User: What surface does this antibody Fv cover on its target, the NIF system FeS cluster assembly NifU C-terminal domain-containing protein from Silvanigrellales?

Target: MQNLEQYNAIKGFIDEKISPGVMAHGGEVNVISLENNILTLELSGSCGSCSIQAYTSESISNYILEEFPELDDVIVTDQ

Starting design: VH: QVQLVQSGAEVKKPGASVKVSCKASGYTFTGDDINWMRQAPGQGLEWMGWIDDSNGETTYADKFQGRVTFTLDTSISTAYMELSRLRSDDTAVYYCARPDPLLFTKASSYWGQGTLVTVSS VL: DVVMTQSPLSLPVTLGQPASISCRSSQSPVSKRRSNNLHWYLQKPGQSPQLLIYLISNRLSGVPDRFSGSGSGTDFTLKISRVEAEDVGVYYCMQIDRGLQTFGQGTKLEIK

Co-folded model of the target and the binder:
């Protein structure tokens, strides 16, 4: 488990910088876990079969990795 | 509508400092980076760094470390860039810019109009 | 430090013909996901730069579909399928890597 300070920083970034944009696309983002420097998110509420969802997931992953370079990966699931 | 309006052109002597303002409207300062770039006459774009408009954290490009300071006044939605110990090769147009949060990238979408700073004896 | 190298630096094009601009990063990214942080800007004469394409291939709203971006790793390309007079200006690639932003030297596109 990562330290609480790291988790809070990541959660804060998501709530402030990611969640508003996701909501504008008709979706919702939730943090599932932060384990072994791998962040797992759930992206829901948008068109599940749209190519736009896959594109948005890649953009969000890239954005978080640039903000938090200590992360090894960001995984976005739609479940 | 997001707008970034910069302060007017300045003429400075070598060794002086300049402070360029960048006033934002159409959004609240909430967690986006304000980037600073410059462009010498006839030259390309050069990134100087950024400041987080929510908490004031800064990153400066190595070339400007020690000479540039970014600050905020959130009460008037204004960012500032101060460059000290000016030289003639600091003559450039200086830009502020910010990303569009809907794109999920730090690449800037909204740019100020630019501020010409001329450094001459 | 990352160096972004554009080619060509000067690009005279006949109106209605295609144009292609290359951009190369001096460093391989740590992971494939981080190589996607490559963007294209156009600075029209007398104007501030404008973002055209973000994350390699995504056009901003209002950018004509004659503009397309592609690439991976360290090699990236901007293509204009049919150059129009309004496309004149200087094109910059820009990469974000570990929080640092680096512009290419620029490619000046002009109608010959």

Advisor: It covers two helical stretches, roughly K17 to H25 and Y55 to E67, and the loop and strand that follow. Target residues have no prefix, while H: and L: mark the binder's heavy and light chains, each numbered sequentially. Every structure and change in binding here is computed, not measured.

User: Is complex formation favoured or disfavoured by H:F104M?

Advisor: Strongly disfavoured, in the prediction. In CDR-H3, H:F104 lies against both helical stretches, touching I18, G21, V22, H25, T56, S59 and I60. Methionine cannot be placed with confidence. It is hydrophobic too, but a flexible chain probably fills this space less well than a flat ring.

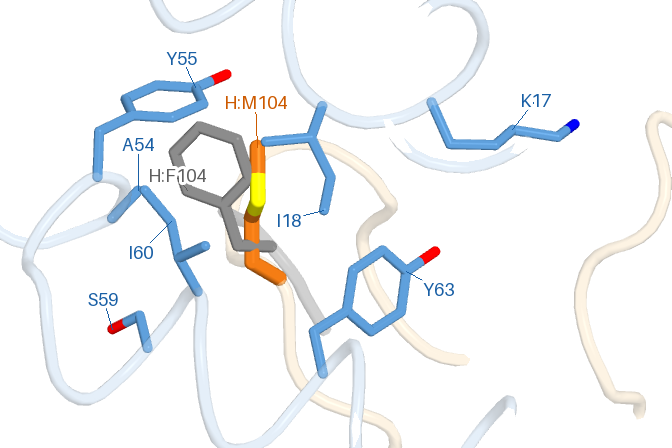
H:F104M, with the old side chain gray, the new one orange and target residues including I18, S59 and I60 blue. Dashes in these pictures mark polar contacts in a single prediction; the text counts only contacts that most of the models share.

User: Would the H:K106R variant outcompete the starting design?

Advisor: Yes, it is predicted to, and it becomes the working design. Both side chains at this CDR-H3 position rest on Y63 and form a salt bridge with E67. The unchanged contacts don't explain the gain, though arginine's flat, charged end may suit an aromatic ring beside an acid.

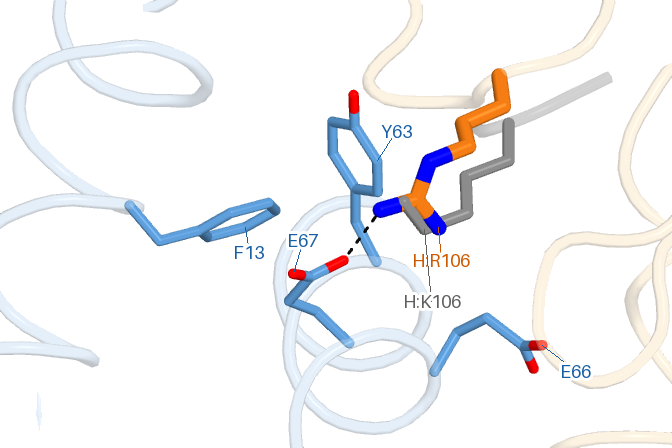
H:K106R with target residues Y63, E66 and E67.

User: Where does L:S35L land relative to the working design?

Advisor: On par, as modelled, so it is not kept. The CDR-L1 serine has no lasting contact with the target, and leucine only grazes N62, apparently burying too little surface to matter.

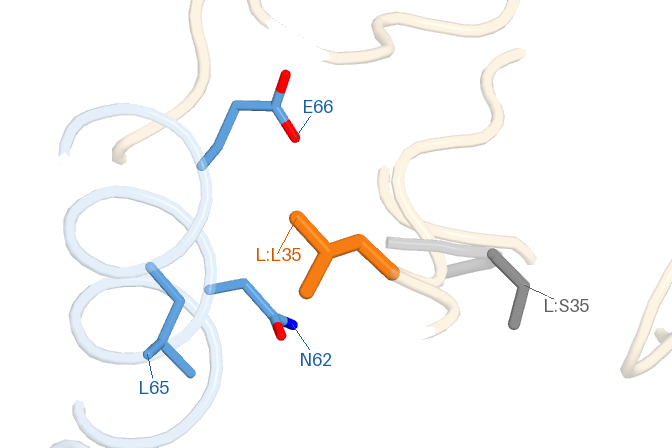
L:S35L with target residues N62, L65 and E66.

User: What do H:L102R and L:R33Y together mean for binding?

Advisor: Improvement, by prediction, and both join the working design. In CDR-H3, H:R102 keeps leucine's contacts with A24 and H25, including the backbone hydrogen bond to H25, but leaves G21. In CDR-L1, L:Y33 trades a salt bridge to D73 for a hydrogen bond and lies against N62 as well as L65. Elsewhere, the backbone bond from L:G99 to E66 is lost. Neither mutation can be credited alone.

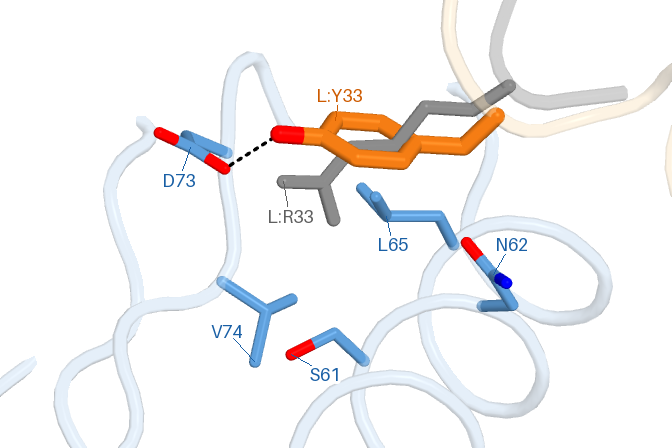
L:R33Y with target residues N62, L65 and D73.

User: Does H:T30K favour or disfavour the complex?

Advisor: Neither; predicted binding is about the same, and threonine stays. Both residues only brush E16 from CDR-H1, so the added positive charge finds no salt bridge despite the nearby acid.

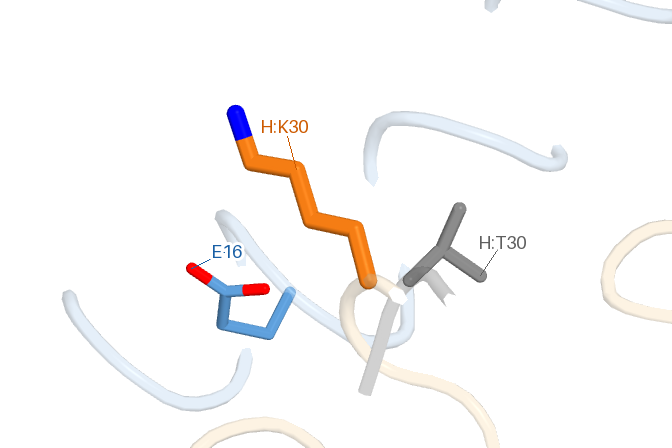
H:T30K with target residue E16.

User: Would a variant with H:G31E and L:Y33R outcompete the working design?

Advisor: Plausibly not; they are modelled as evenly matched, and neither mutation is kept. Glutamate in CDR-H1 loses the glycine's backbone hydrogen bond to K17. L:R33 regains the D73 salt bridge while still touching N62 and L65. The effects may cancel, or both may be small.

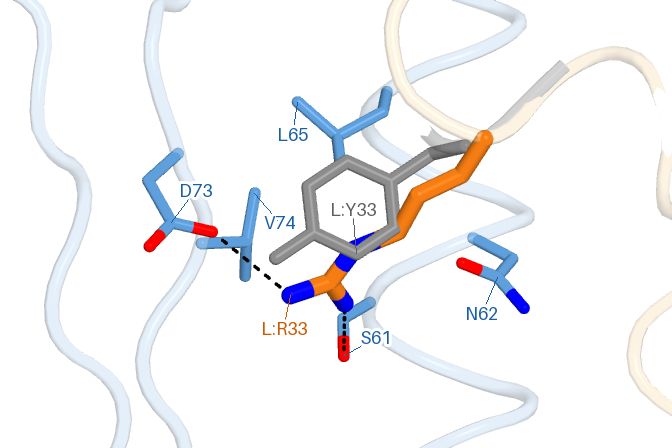
L:Y33R with target residues N62, L65 and D73.

User: Where does H:S54D land?

Advisor: Level with the working design in the prediction, so serine stays. This CDR-H2 serine hydrogen-bonds to E16. Aspartate gains a salt bridge with K17 but puts its negative charge against E16, and the repulsion plausibly offsets the attraction.

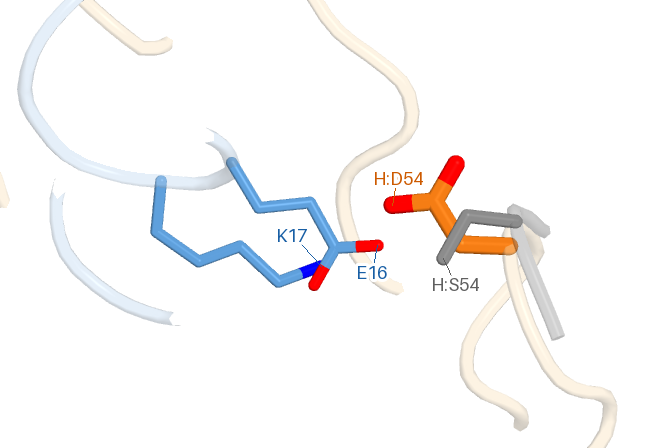
H:S54D with target residues E16 and K17.

User: Briefly, what is the consequence of combining H:D33A, H:P101Q and H:T105F?

Advisor: A steep decline in predicted binding. Alanine removes a CDR-H1 salt bridge to K17. In CDR-H3, H:Q101 and H:F105 merely skim G21 and Y63, as their predecessors do. Their neighbours shift, however: H:F104 leaves H25 and T56 and gains Y55, while H:L103 picks up Q53 and a backbone bond to S59. Either the lost bridge or the rearrangement could be responsible.

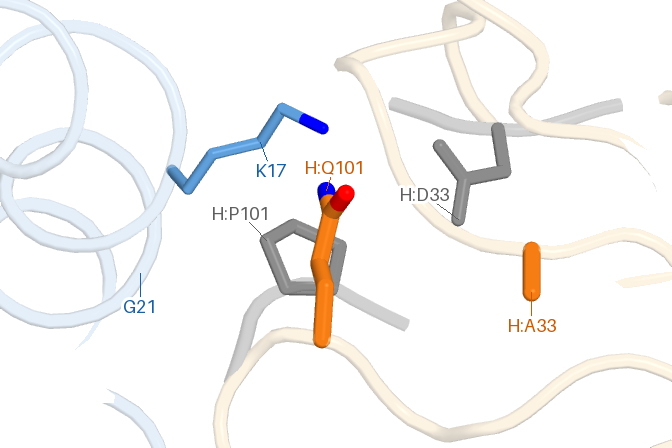
H:P101Q and H:D33A with target residues K17 and G21.

User: Is complex formation favoured by H:F104I with H:T105Y?

Advisor: It is predicted to be heavily disfavoured. Neither new residue has a reliable placement, so contacts cannot explain the result. Since H:T105 hardly reaches Y63 while H:F104 spans both helical stretches, replacing the ring with a smaller, branched side chain is the likelier cause.

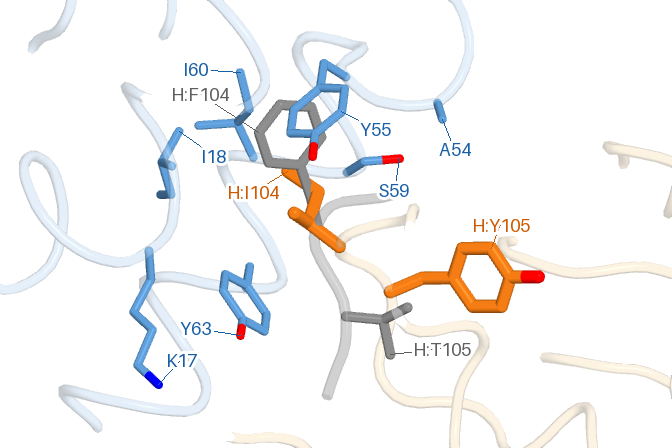
H:F104I and H:T105Y with target residues I18, I60 and Y63.

User: Would a variant carrying L:S35L, L:I56V and L:D97L outcompete the working design?

Advisor: Yes, the prediction says so, and all three carry forward. Unlike serine, L:L35 settles against E58, S59 and N62, with a backbone hydrogen bond to N62. L:K32 also gains hydrogen bonds to the backbone of P69 and L71. The CDR-L2 mutation, L:I56V, has no stable contact before or after. In CDR-L3, L:D97L removes a negative charge near E66. Because L:S35L alone is neutral in an earlier background, relieving that repulsion may let CDR-L1 sit closer, but no variant isolates this.

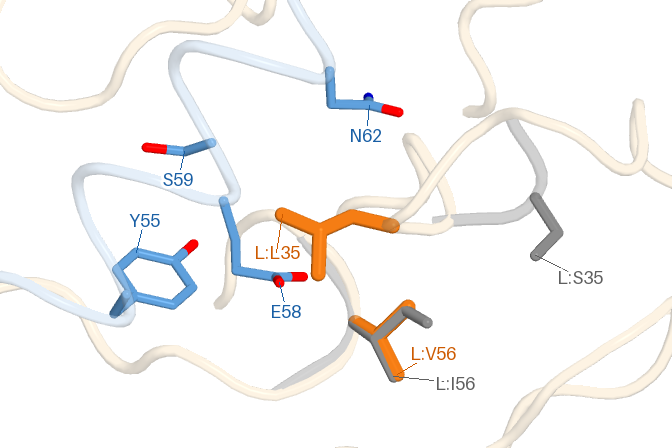
L:S35L and L:I56V, with the old binder laid onto the new pose, beside target residues Y55, E58, S59 and N62.

User: Where does H:F104V with H:R106Q land?

Advisor: Far below the working design, as computed. Valine is much smaller than the ring, which here also touches Y63. Glutamine lacks the charge that H:R106 pairs with E67, although it also removes a like charge near K17. Both new placements are uncertain, so lost packing and charge pairing are only inferred causes.

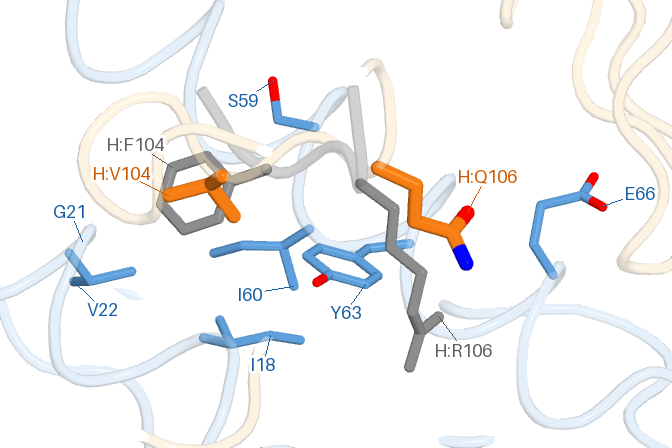
H:F104V and H:R106Q with target residues I18, V22, I60 and Y63.

User: How would you sum up H:T105I, L:Y33R and L:L35P together?

Advisor: A large predicted decline. H:I105 remains at the fringe of Y63. L:R33 exchanges tyrosine's packing on L65 and E66 for a D73 salt bridge, and L:R34 gains L65. L:P35 retains only E58, losing S59 and N62, while L:K32 loses both its bonds to the target backbone. Proline lacks an amide hydrogen and restricts the backbone, so it may disrupt the fit of CDR-L1.

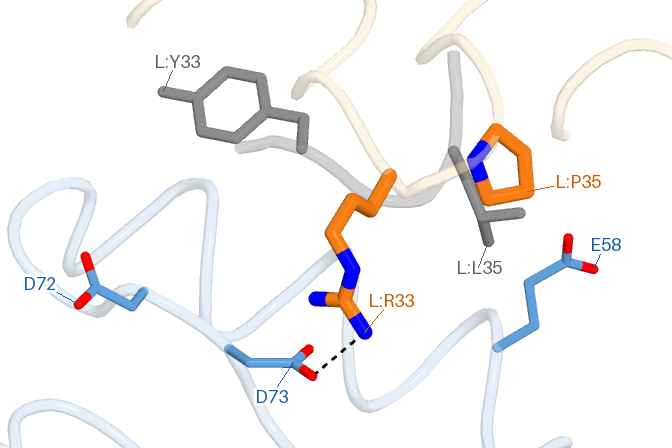
L:Y33R and L:L35P, with the old binder laid onto the new pose, beside target residues E58, D72 and D73.

User: Do H:D52W and L:I96K favour or disfavour the complex?

Advisor: They sharply disfavour it in the model. H:D52 in CDR-H2 pairs with K17, despite lying near the acidic E16. Tryptophan gives up that salt bridge to lie against F13, E16 and K17. In CDR-L3, lysine bridges to E66, whereas isoleucine makes no regular contact. The lost K17 pairing or poor accommodation of either new residue may outweigh the added contacts.

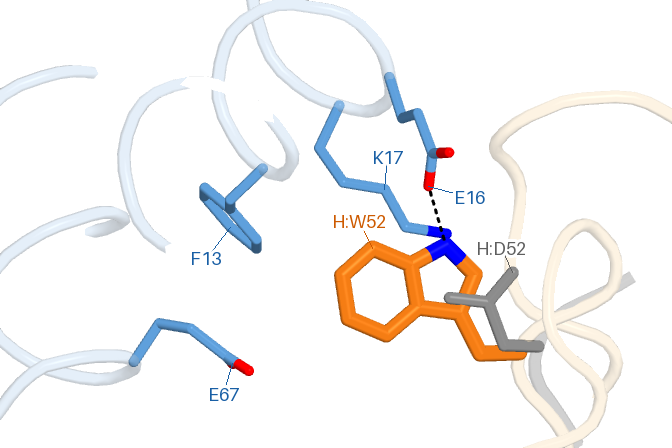
H:D52W with target residues F13, E16 and K17.

User: Would the variant with H:F29E, H:D33R and H:F104Y outcompete the working design?

Advisor: No, it is expected to lose by a wide margin. In CDR-H1, H:E29 drops faint contacts with P20 and A24, and H:R33 pairs with E67 instead of K17. H:Y104 hydrogen-bonds to the backbone of I18 and V22 but packs less broadly. H:D52 also loses its K17 bridge and H:R102 its A24 contact and H25 bond, though H:R106 gains a bridge to E66. Charge reversal beside K17 and a hydroxyl in a largely nonpolar site are both plausible costs.

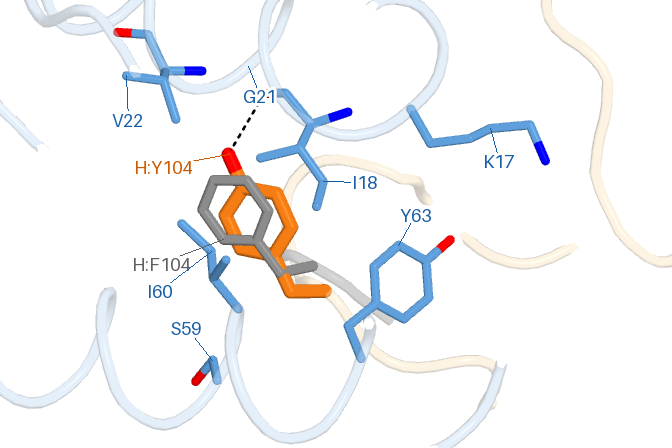
H:F104Y with target residues I18, V22, S59, I60 and Y63.

User: Where does H:D32Q with L:L35H land?

Advisor: About even in predicted binding, so neither is adopted. H:Q32 stays peripheral in CDR-H1, brushing E16 as well as K17. L:H35 packs less widely than leucine, but keeps the backbone bond to N62 and adds a hydrogen bond to E58, which may compensate.

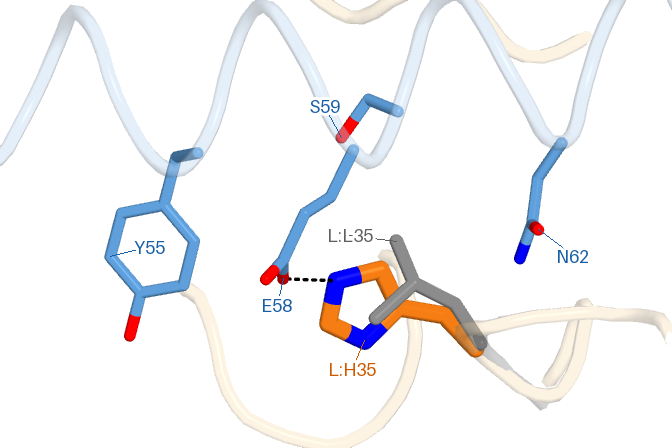
L:L35H with target residues E58, S59 and N62.

User: In short, what does H:F104M do in the present working design?

Advisor: It brings a severe decline in modelled binding. The ring's broad contact again gives way to a methionine with no dependable placement. The mutations gained elsewhere apparently cannot make up for it.

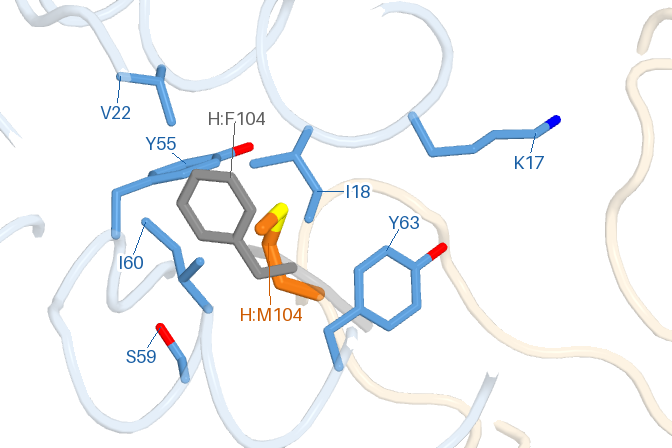
H:F104M with target residues I18, V22, I60 and Y63.

User: Is the complex favoured or disfavoured by H:R102G, L:Y33K and L:L35K?

Advisor: Disfavoured, the prediction indicates. Glycine loses the packing on A24 and H25 and the H25 backbone bond, and H:F104 loses H25 too. L:K33 leaves L65 and E66 for D73. L:K35 bridges to E58 and keeps the N62 bond but packs less. Although L:R34 gains L65 and L:L55 gains S59, L:K32 lets go of P69 and L71. The new charge pair seems insufficient to repay these losses.

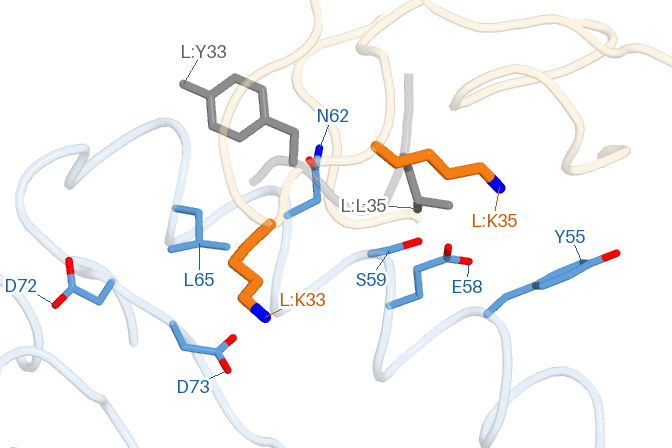
L:L35K and L:Y33K with target residues E58, N62, L65 and D73.

User: Would H:L102 restored by H:R102L, together with L:Y33N and L:L35S, outcompete the working design?

Advisor: No, this variant is predicted to lose. H:L102 keeps arginine's contacts and adds G21. L:N33 has no persistent contact in place of tyrosine's with L65 and E66. L:S35 touches and hydrogen-bonds to E58 but gives up N62 and S59, the latter now met by L:L55. Thinner CDR-L1 packing is a reasonable explanation, though losing arginine may also matter.

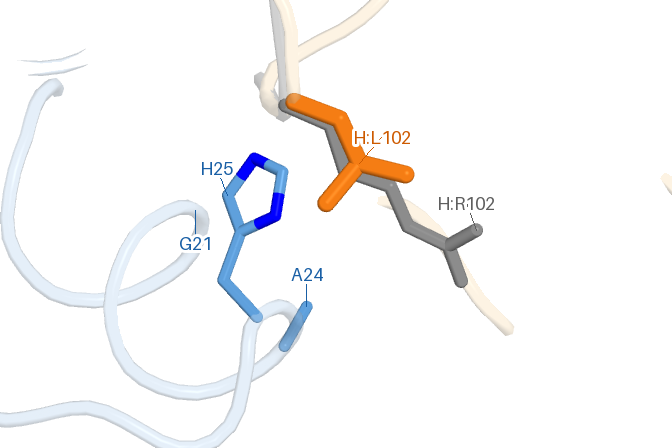
H:R102L with target residues G21, A24 and H25.

User: Which design is best overall?

Advisor: The one carrying H:L102R, H:K106R, L:R33Y, L:S35L, L:I56V and L:D97L. It is predicted to bind far better than the start, with a confidently modelled interface.

Final design: VH: QVQLVQSGAEVKKPGASVKVSCKASGYTFTGDDINWMRQAPGQGLEWMGWIDDSNGETTYADKFQGRVTFTLDTSISTAYMELSRLRSDDTAVYYCARPDPRLFTRASSYWGQGTLVTVSS VL: DVVMTQSPLSLPVTLGQPASISCRSSQSPVSKYRLNNLHWYLQKPGQSPQLLIYLVSNRLSGVPDRFSGSGSGTDFTLKISRVEAEDVGVYYCMQILRGLQTFGQGTKLEIK

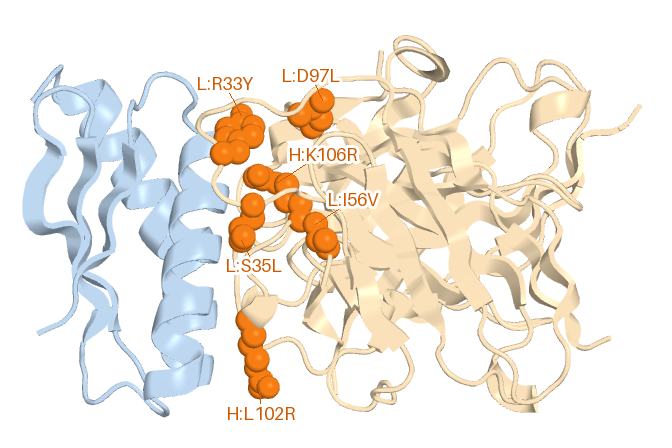
The whole final complex, with the target pale blue, the binder pale orange and side chains that differ from the start as orange spheres.

User: What does this target want from a binder?

Advisor: The predictions favour phenylalanine at H:104, between the helical stretches. Around it, they favour the acids H:D33 and H:D52 pairing with K17, arginine at H:106 against Y63 and E67, and a residue at H:102, such as arginine, that covers A24 and H25 while its backbone bonds to H25.

On the light chain, they favour a closely seated CDR-L1. L:K32 bonds to the target's loop backbone, L:Y33 covers L65 and E66, and L:R34 pairs with E58 and D73. Leucine at L:35, or apparently histidine, preserves the backbone bond to N62. An uncharged L:97 may help near E66.

They argue against replacing H:F104 and, less directly because those mutations come in groups, against removing K17's acidic partners or putting proline at L:35. An added salt bridge is no assurance of better predicted binding when it costs packing or brings like charges together.